Minibinder variants against a Flavobacteriia DUF4268 domain-containing protein

The starting design is a 66-residue minibinder that lays two helices against a helical surface of its target, a DUF4268 domain-containing protein from Flavobacteriia.

Target sequence: MYQILITLFSKEEAKRIKHEFWTAFGSYMKLQPNAEGRRINWINYKTGIKGLFFKTDVFNRHAEISVQVAHPDPSYQQMIWEQLEEFELVFASYCGDDWVWEKNDFSDEGKPISSIRLKLDQVSIYRESDWAEIIRFLKENSIALDAFWVDHKASFDLFK

Starting binder: NPLYDLIDKQNDLIDKLEKEGDPKNKVEIAILRRMLAKMEARAEEEFGPEYAEHKRRYQARRRARQ

Backbone model:
Amino acid sequence: MYQILITLFSKEEAKRIKHEFWTAFGSYMKLQPNAEGRRINWINYKTGIKGLFFKTDVFNRHAEISVQVAHPDPSYQQMIWEQLEEFELVFASYCGDDWVWEKNDFSDEGKPISSIRLKLDQVSIYRESDWAEIIRFLKENSIALDAFWVDHKASFDLFK
Amino acid sequence: NPLYDLIDKQNDLIDKLEKEGDPKNKVEIAILRRMLAKMEARAEEEFGPEYAEHKRRYQARRRARQ
């Protein structure tokens, strides 16, 4: 059972495996220009909008890319989310229509957020044979999400 | 009032895109106008006469720019 395998890793081994994975992903993305032709930090993506985050995550049972709205002002959080909803068809033209849109969601820390998530199920950061599939998933969807953002970020400048 | 500020900025962005005249902006402007209508409806429902006064002042400033 995968849960038992996770408990067999020491905390130090799990930290090393995560470090190795994100180093490998960072190296593959280092040479990838964004849609403006610039070198960017794909792991710590800068949207330029306070409270708007693009996140990549890899876990024991899945990998994920997400758009998270976590603005400290509830009015801004609601307005950013609603503007994203107006762009849903445009978003889908770049990123596909498989993403799950959830207005009332929670961050890992339990903070109320709104999110747009795409999951790759049945992969594990702890199974090295999955890494190529995980990296492809994260890279392809990060490129698509960046292309959407580069083309449409000006429409979110009211929130800066 | 943060909602008034967001409404004003949305109007300004739409005005900027219309002034540019780029046909590529037509879909974007339509999207932004739908959201603007929702923001205005919310402001009218929540604030009524207060928002009507804010809108008059904003539109006076906007006409002075044009």

On binder helix 1, Leu6 sits among target Tyr76, Met79, Leu158 and Phe159, and Gln10 hydrogen-bonds to target Gln83. On helix 2, Glu28, Ile31 and Leu32 gather around target Phe87, Arg34 and Lys38 form salt bridges with target Glu86, and Arg42 pairs with target Glu82. All structures and binding outcomes here are computed, and none has been checked by experiment. Changes are made in the binder, and each mutant is compared with the current lead, initially the starting design.

p.Pro2Lys is predicted to be neutral. Proline only grazes target Tyr76, whereas lysine rests against it and forms a salt bridge with target Asp73. Binder Arg42 loses contact with target Met79, which may offset the gain. The change is not kept.

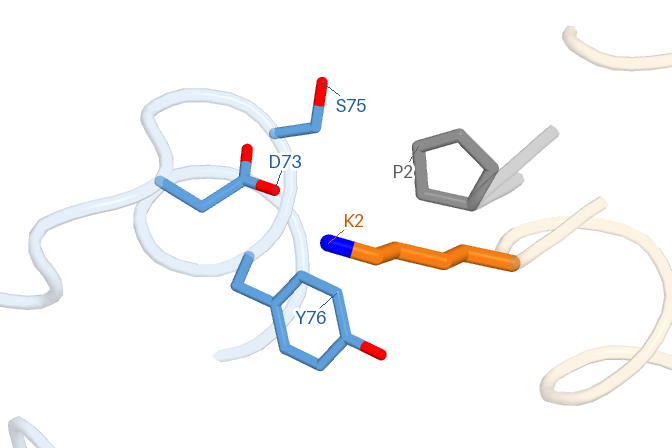
Close-up of p.Pro2Lys, with the old side chain in gray, the new one in orange, and target Asp73, Ser75 and Tyr76 in blue. Here and below, any dashes link polar atoms that lie close in one sampled model; some don't hold up in repeat predictions, and the text doesn't count them.

With p.Lys9Val, predicted binding is reduced. Lys9 lies against target Leu158, and the mutant cannot be placed reliably. Valine is shorter and less suited to a helix, and either property could be responsible.

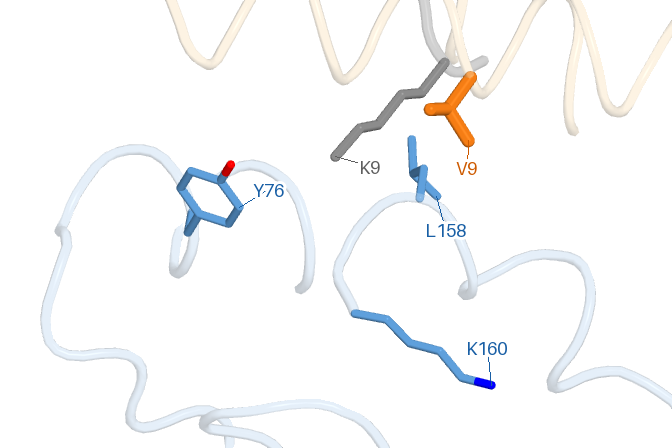
p.Lys9Val beside target Tyr76, Leu158 and Lys160.

p.Met35Arg increases predicted affinity and becomes the current lead. On helix 2, methionine touches target Met79, Glu82, Gln83 and Glu86. Arginine gives up Met79, as does binder Arg42, but keeps the others and adds a salt bridge to Glu82. A long, positive side chain plausibly suits a site flanked by glutamates.

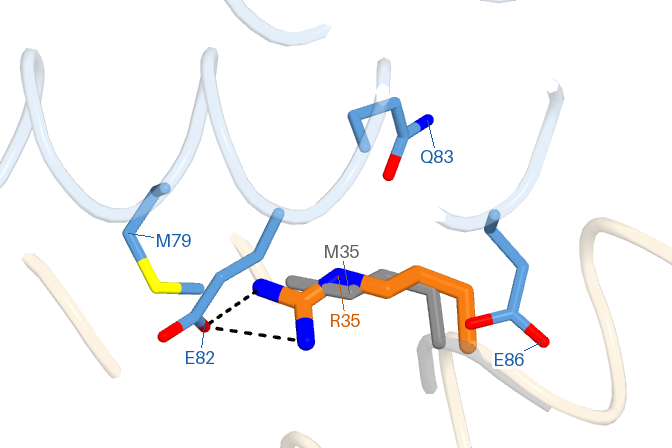
p.Met35Arg among target Met79, Glu82, Gln83 and Glu86.

For p.Leu13Glu + p.Glu28His, computed binding goes down sharply. In the lead, Leu13 touches target Ser155, while Glu28 meets target Phe87 and hydrogen-bonds to His152 and Ser155. No dependable bound model emerges. Burying a charge at 13 or fitting a ring at 28 could be costly, but their effects cannot be separated.

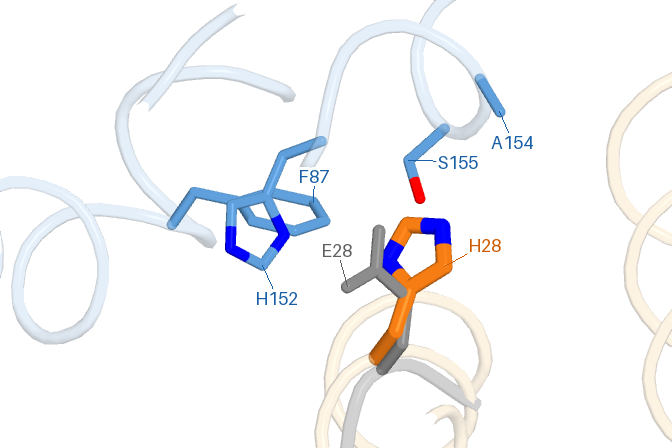
p.Glu28His laid onto the earlier design's pose, near target Phe87, His152, Ala154 and Ser155.

Predicted binding is improved by p.Pro2Lys + p.Asp22Ala, and both changes are carried forward. Lys2 again reaches target Asp73 and Tyr76, while loop position 22 has no lasting target contact before or after. Lysine alone was neutral on an earlier background, so the loop change may contribute indirectly, though the contacts do not show how.

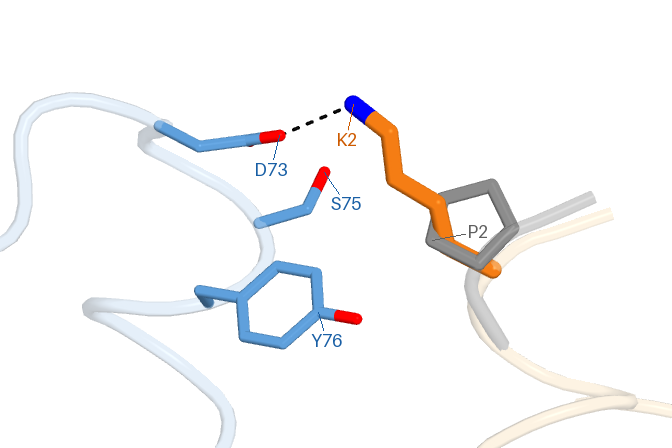
p.Pro2Lys with target Asp73, Ser75 and Tyr76.

p.Lys38Val is predicted to be strongly deleterious. Lysine lies along target Glu86 and pairs with its charge, whereas valine makes no stable contact. Binder Arg34 also loses its packing against Glu86, and binder Leu3 its contact with target Met79. The lost charge pair is a likely cause.

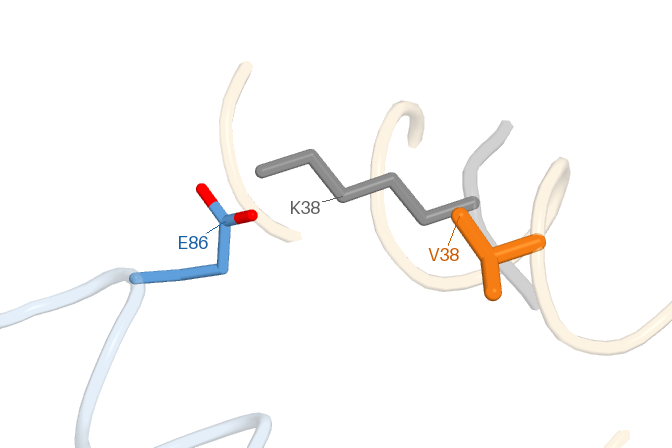
p.Lys38Val opposite target Glu86.

Predicted affinity decreases with p.Leu32Ile. Leucine fits against target Phe87 and Ser155, but isoleucine only brushes Ser155, and binder Leu3 leaves target Met79. Since the two isomers are similarly hydrophobic, shape appears to matter here.

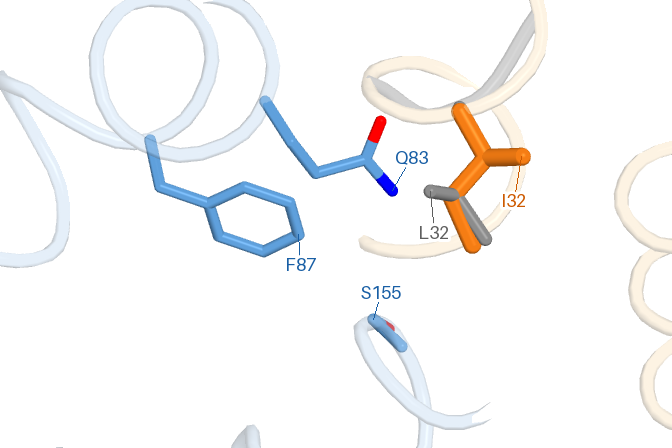
p.Leu32Ile near target Gln83, Phe87 and Ser155.

p.Glu28Val leaves predicted binding essentially unchanged and is not adopted. The hydrogen bonds to target His152 and Ser155 disappear, valine only skims those residues and Phe87, and binder Leu32 loses Ser155. This suggests that the bonds bring little net benefit, perhaps because glutamate must shed water to form them.

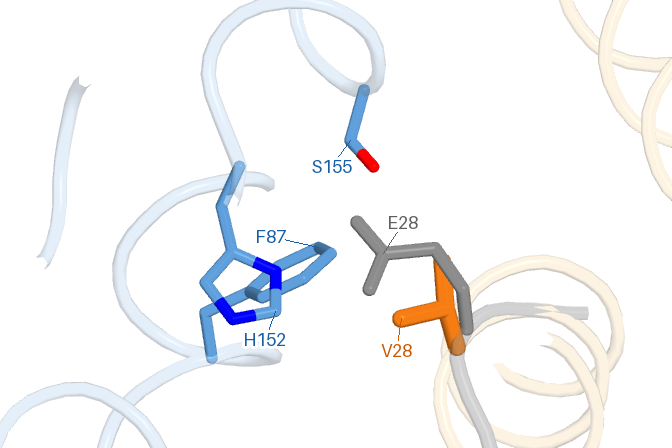
p.Glu28Val with target Phe87, His152 and Ser155.

Computed binding holds about level with p.Gln10His, so the lead keeps glutamine. Histidine preserves both the hydrogen bond to target Gln83 and the contact with Leu158. Shifts elsewhere may cancel out: binder Leu13 gains target Leu158 and Arg35 bonds to the target Met79 backbone, while Leu6 loses target Tyr76 and Leu32 loses target Phe87 and Ser155.

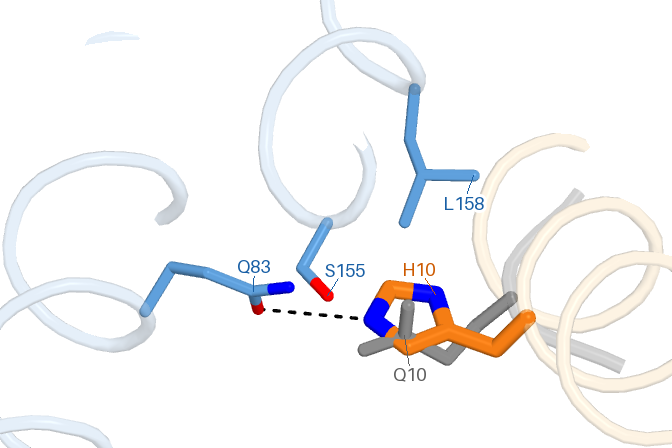
p.Gln10His beside target Gln83, Ser155 and Leu158.

p.Leu6Ala + p.Arg35Met greatly reduces predicted binding. Where leucine fills the hydrophobic patch, alanine scarcely reaches target Met79 and Leu158. Methionine regains Met79 but gives up target Glu86 and the Glu82 salt bridge. Binder Gln10 loses its hydrogen bond and Leu3 and Leu32 lose contacts, although Met39 gains target Leu158. Reversing the arginine change probably explains part of the drop and the emptied patch the rest, but alanine is not tested alone.

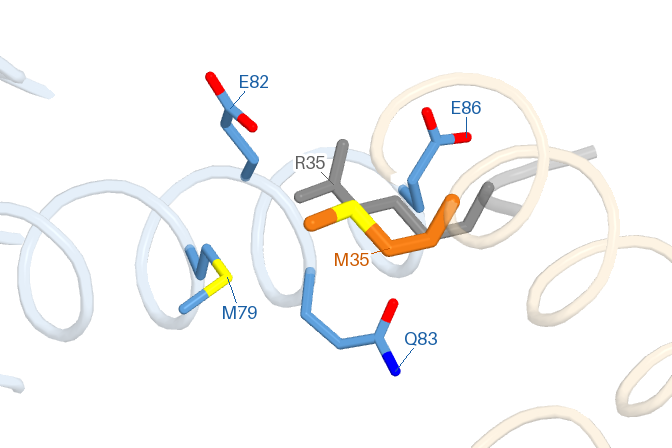
p.Arg35Met among target Met79, Glu82, Gln83 and Glu86.

p.Leu3Ala is predicted to be neutral, and leucine stays. Alanine gives up the contact with target Met79, which seems dispensable, possibly because binder Leu6 and Met39 also cover that residue.

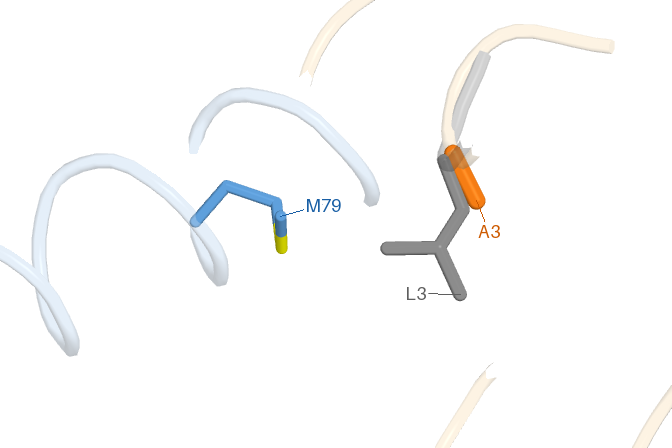
p.Leu3Ala next to target Met79.

With p.Glu28Leu, predicted affinity decreases steeply. Leucine presses against target Phe87 and His152 but loses Ser155 and the hydrogen bonds. Valine lost those bonds without penalty, so they cannot be the whole explanation. Leucine's longer nonpolar side chain may sit poorly beside these polar groups.

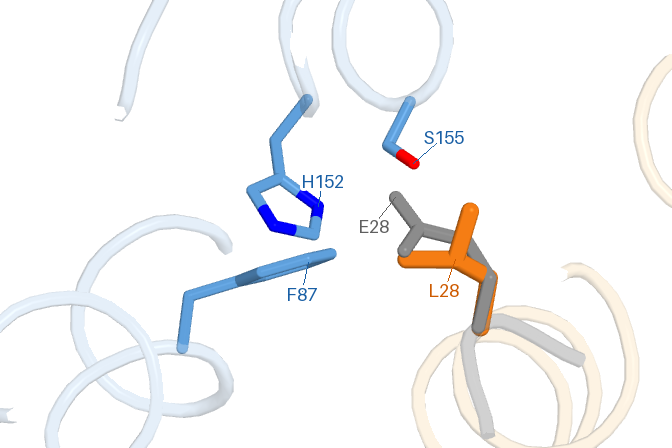
p.Glu28Leu with target Phe87, His152 and Ser155.

p.Glu28Trp sends computed binding far down. Glutamate fits beside target Phe87, His152 and Ser155, whereas the tryptophan mutant has no trustworthy placement. Taken with valine and leucine, this suggests little tolerance for bulky replacements.

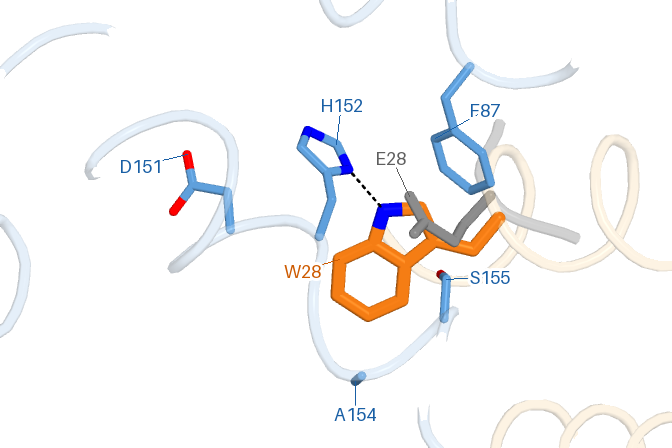
p.Glu28Trp near target Phe87, Asp151, His152, Ala154 and Ser155.

p.Arg35Asn is predicted to be deleterious. Asparagine still touches target Glu82 and Glu86 and hydrogen-bonds to Gln83, but the Glu82 salt bridge is gone, and binder Leu32 comes away from target Phe87 and Ser155. As with methionine, the missing positive charge is a plausible reason.

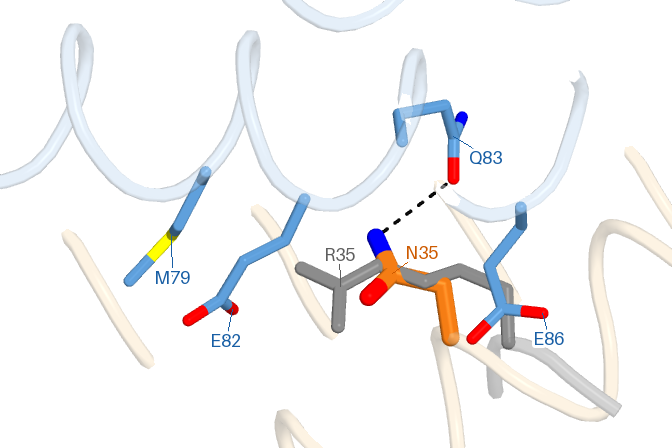
p.Arg35Asn among target Met79, Glu82, Gln83 and Glu86.

Computed binding goes up with p.Lys2Met, making this mutant the current lead. Methionine forgoes the salt bridge to target Asp73, keeps Tyr76 and adds Ser75 and Met79. Extending the nonpolar cover seems worth more than a charge pair that is probably exposed to water.

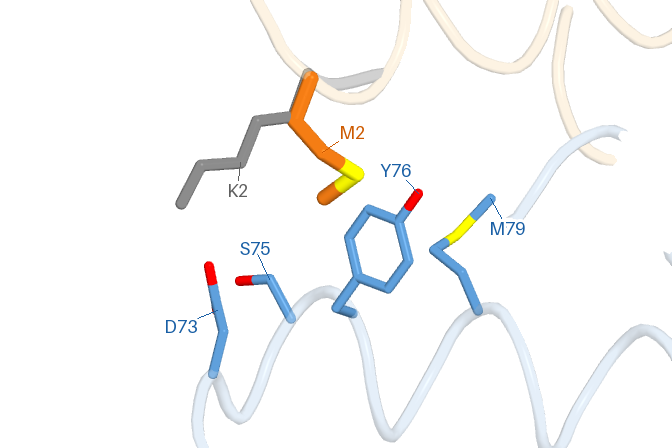
p.Lys2Met beside target Asp73, Ser75, Tyr76 and Met79.

For p.Leu32Pro + p.Met39Gly, predicted binding is severely reduced. In the lead, Leu32 meets target Phe87 and Ser155, and Met39 meets target Met79. The mutant yields no reliable complex. Proline and glycine both tend to destabilize helices, so helix 2 may suffer along with its contacts, though neither change can be singled out.

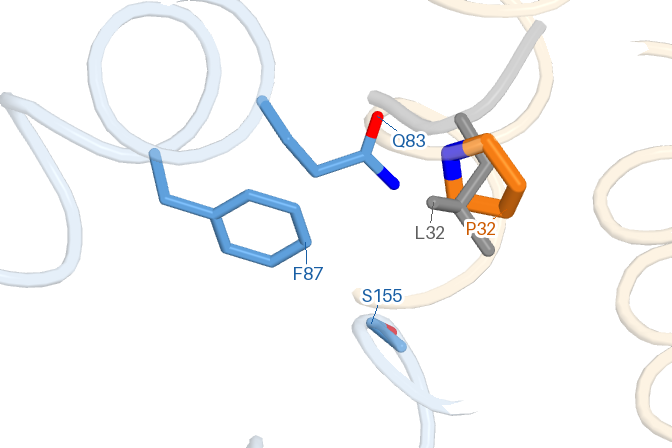
p.Leu32Pro laid onto the earlier design's pose, near target Gln83, Phe87 and Ser155.

p.Met2Tyr + p.Gln10Thr brings a large decrease in predicted affinity. Tyrosine keeps methionine's partners, but threonine loses the bond to target Gln83 and only grazes Leu158. Binder Leu3, Leu32 and Arg34 also lose interactions, while Glu28 and Arg35 gain some. Threonine's short reach is a reasonable suspect, since histidine kept the bond and was tolerated, but tyrosine may contribute.

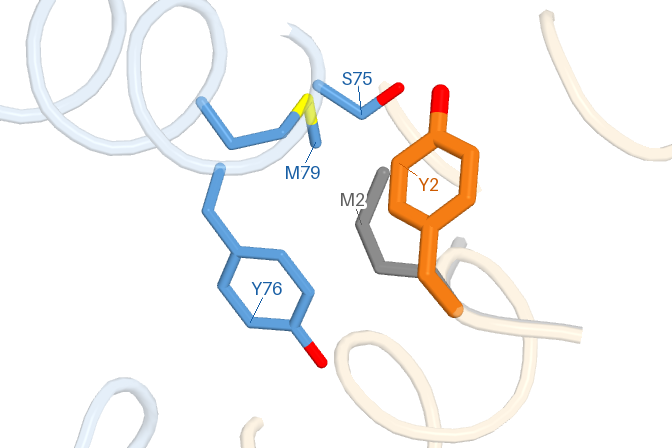
p.Met2Tyr with target Ser75, Tyr76 and Met79.

The best design overall carries p.Pro2Met + p.Asp22Ala + p.Met35Arg. Its predicted binding is greatly improved over the start, and its interface is modelled with confidence.

Final binder: NMLYDLIDKQNDLIDKLEKEGAPKNKVEIAILRRRLAKMEARAEEEFGPEYAEHKRRYQARRRARQ

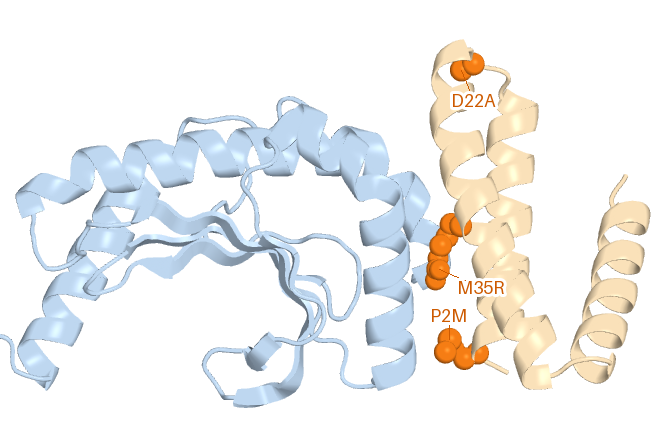
The final complex, with the target in pale blue, the binder in pale orange and the side chains that differ from the start as orange spheres.

The predictions favor a binder that meets target Glu82 and Glu86 with long, positive side chains, particularly Arg35 and Lys38. They favor nonpolar cover over the target's Tyr76, Met79 and Leu158 patch, from binder Met2 and probably Leu6, and leucine over isoleucine at position 32 against target Phe87. Binder position 10 appears to want a polar side chain that reaches target Gln83, as glutamine and histidine do, and position 28 accepts glutamate or valine. They disfavor leucine or tryptophan at 28, valine at 9 or 38, uncharged replacements at 35 and, probably, helix-breaking residues along helix 2.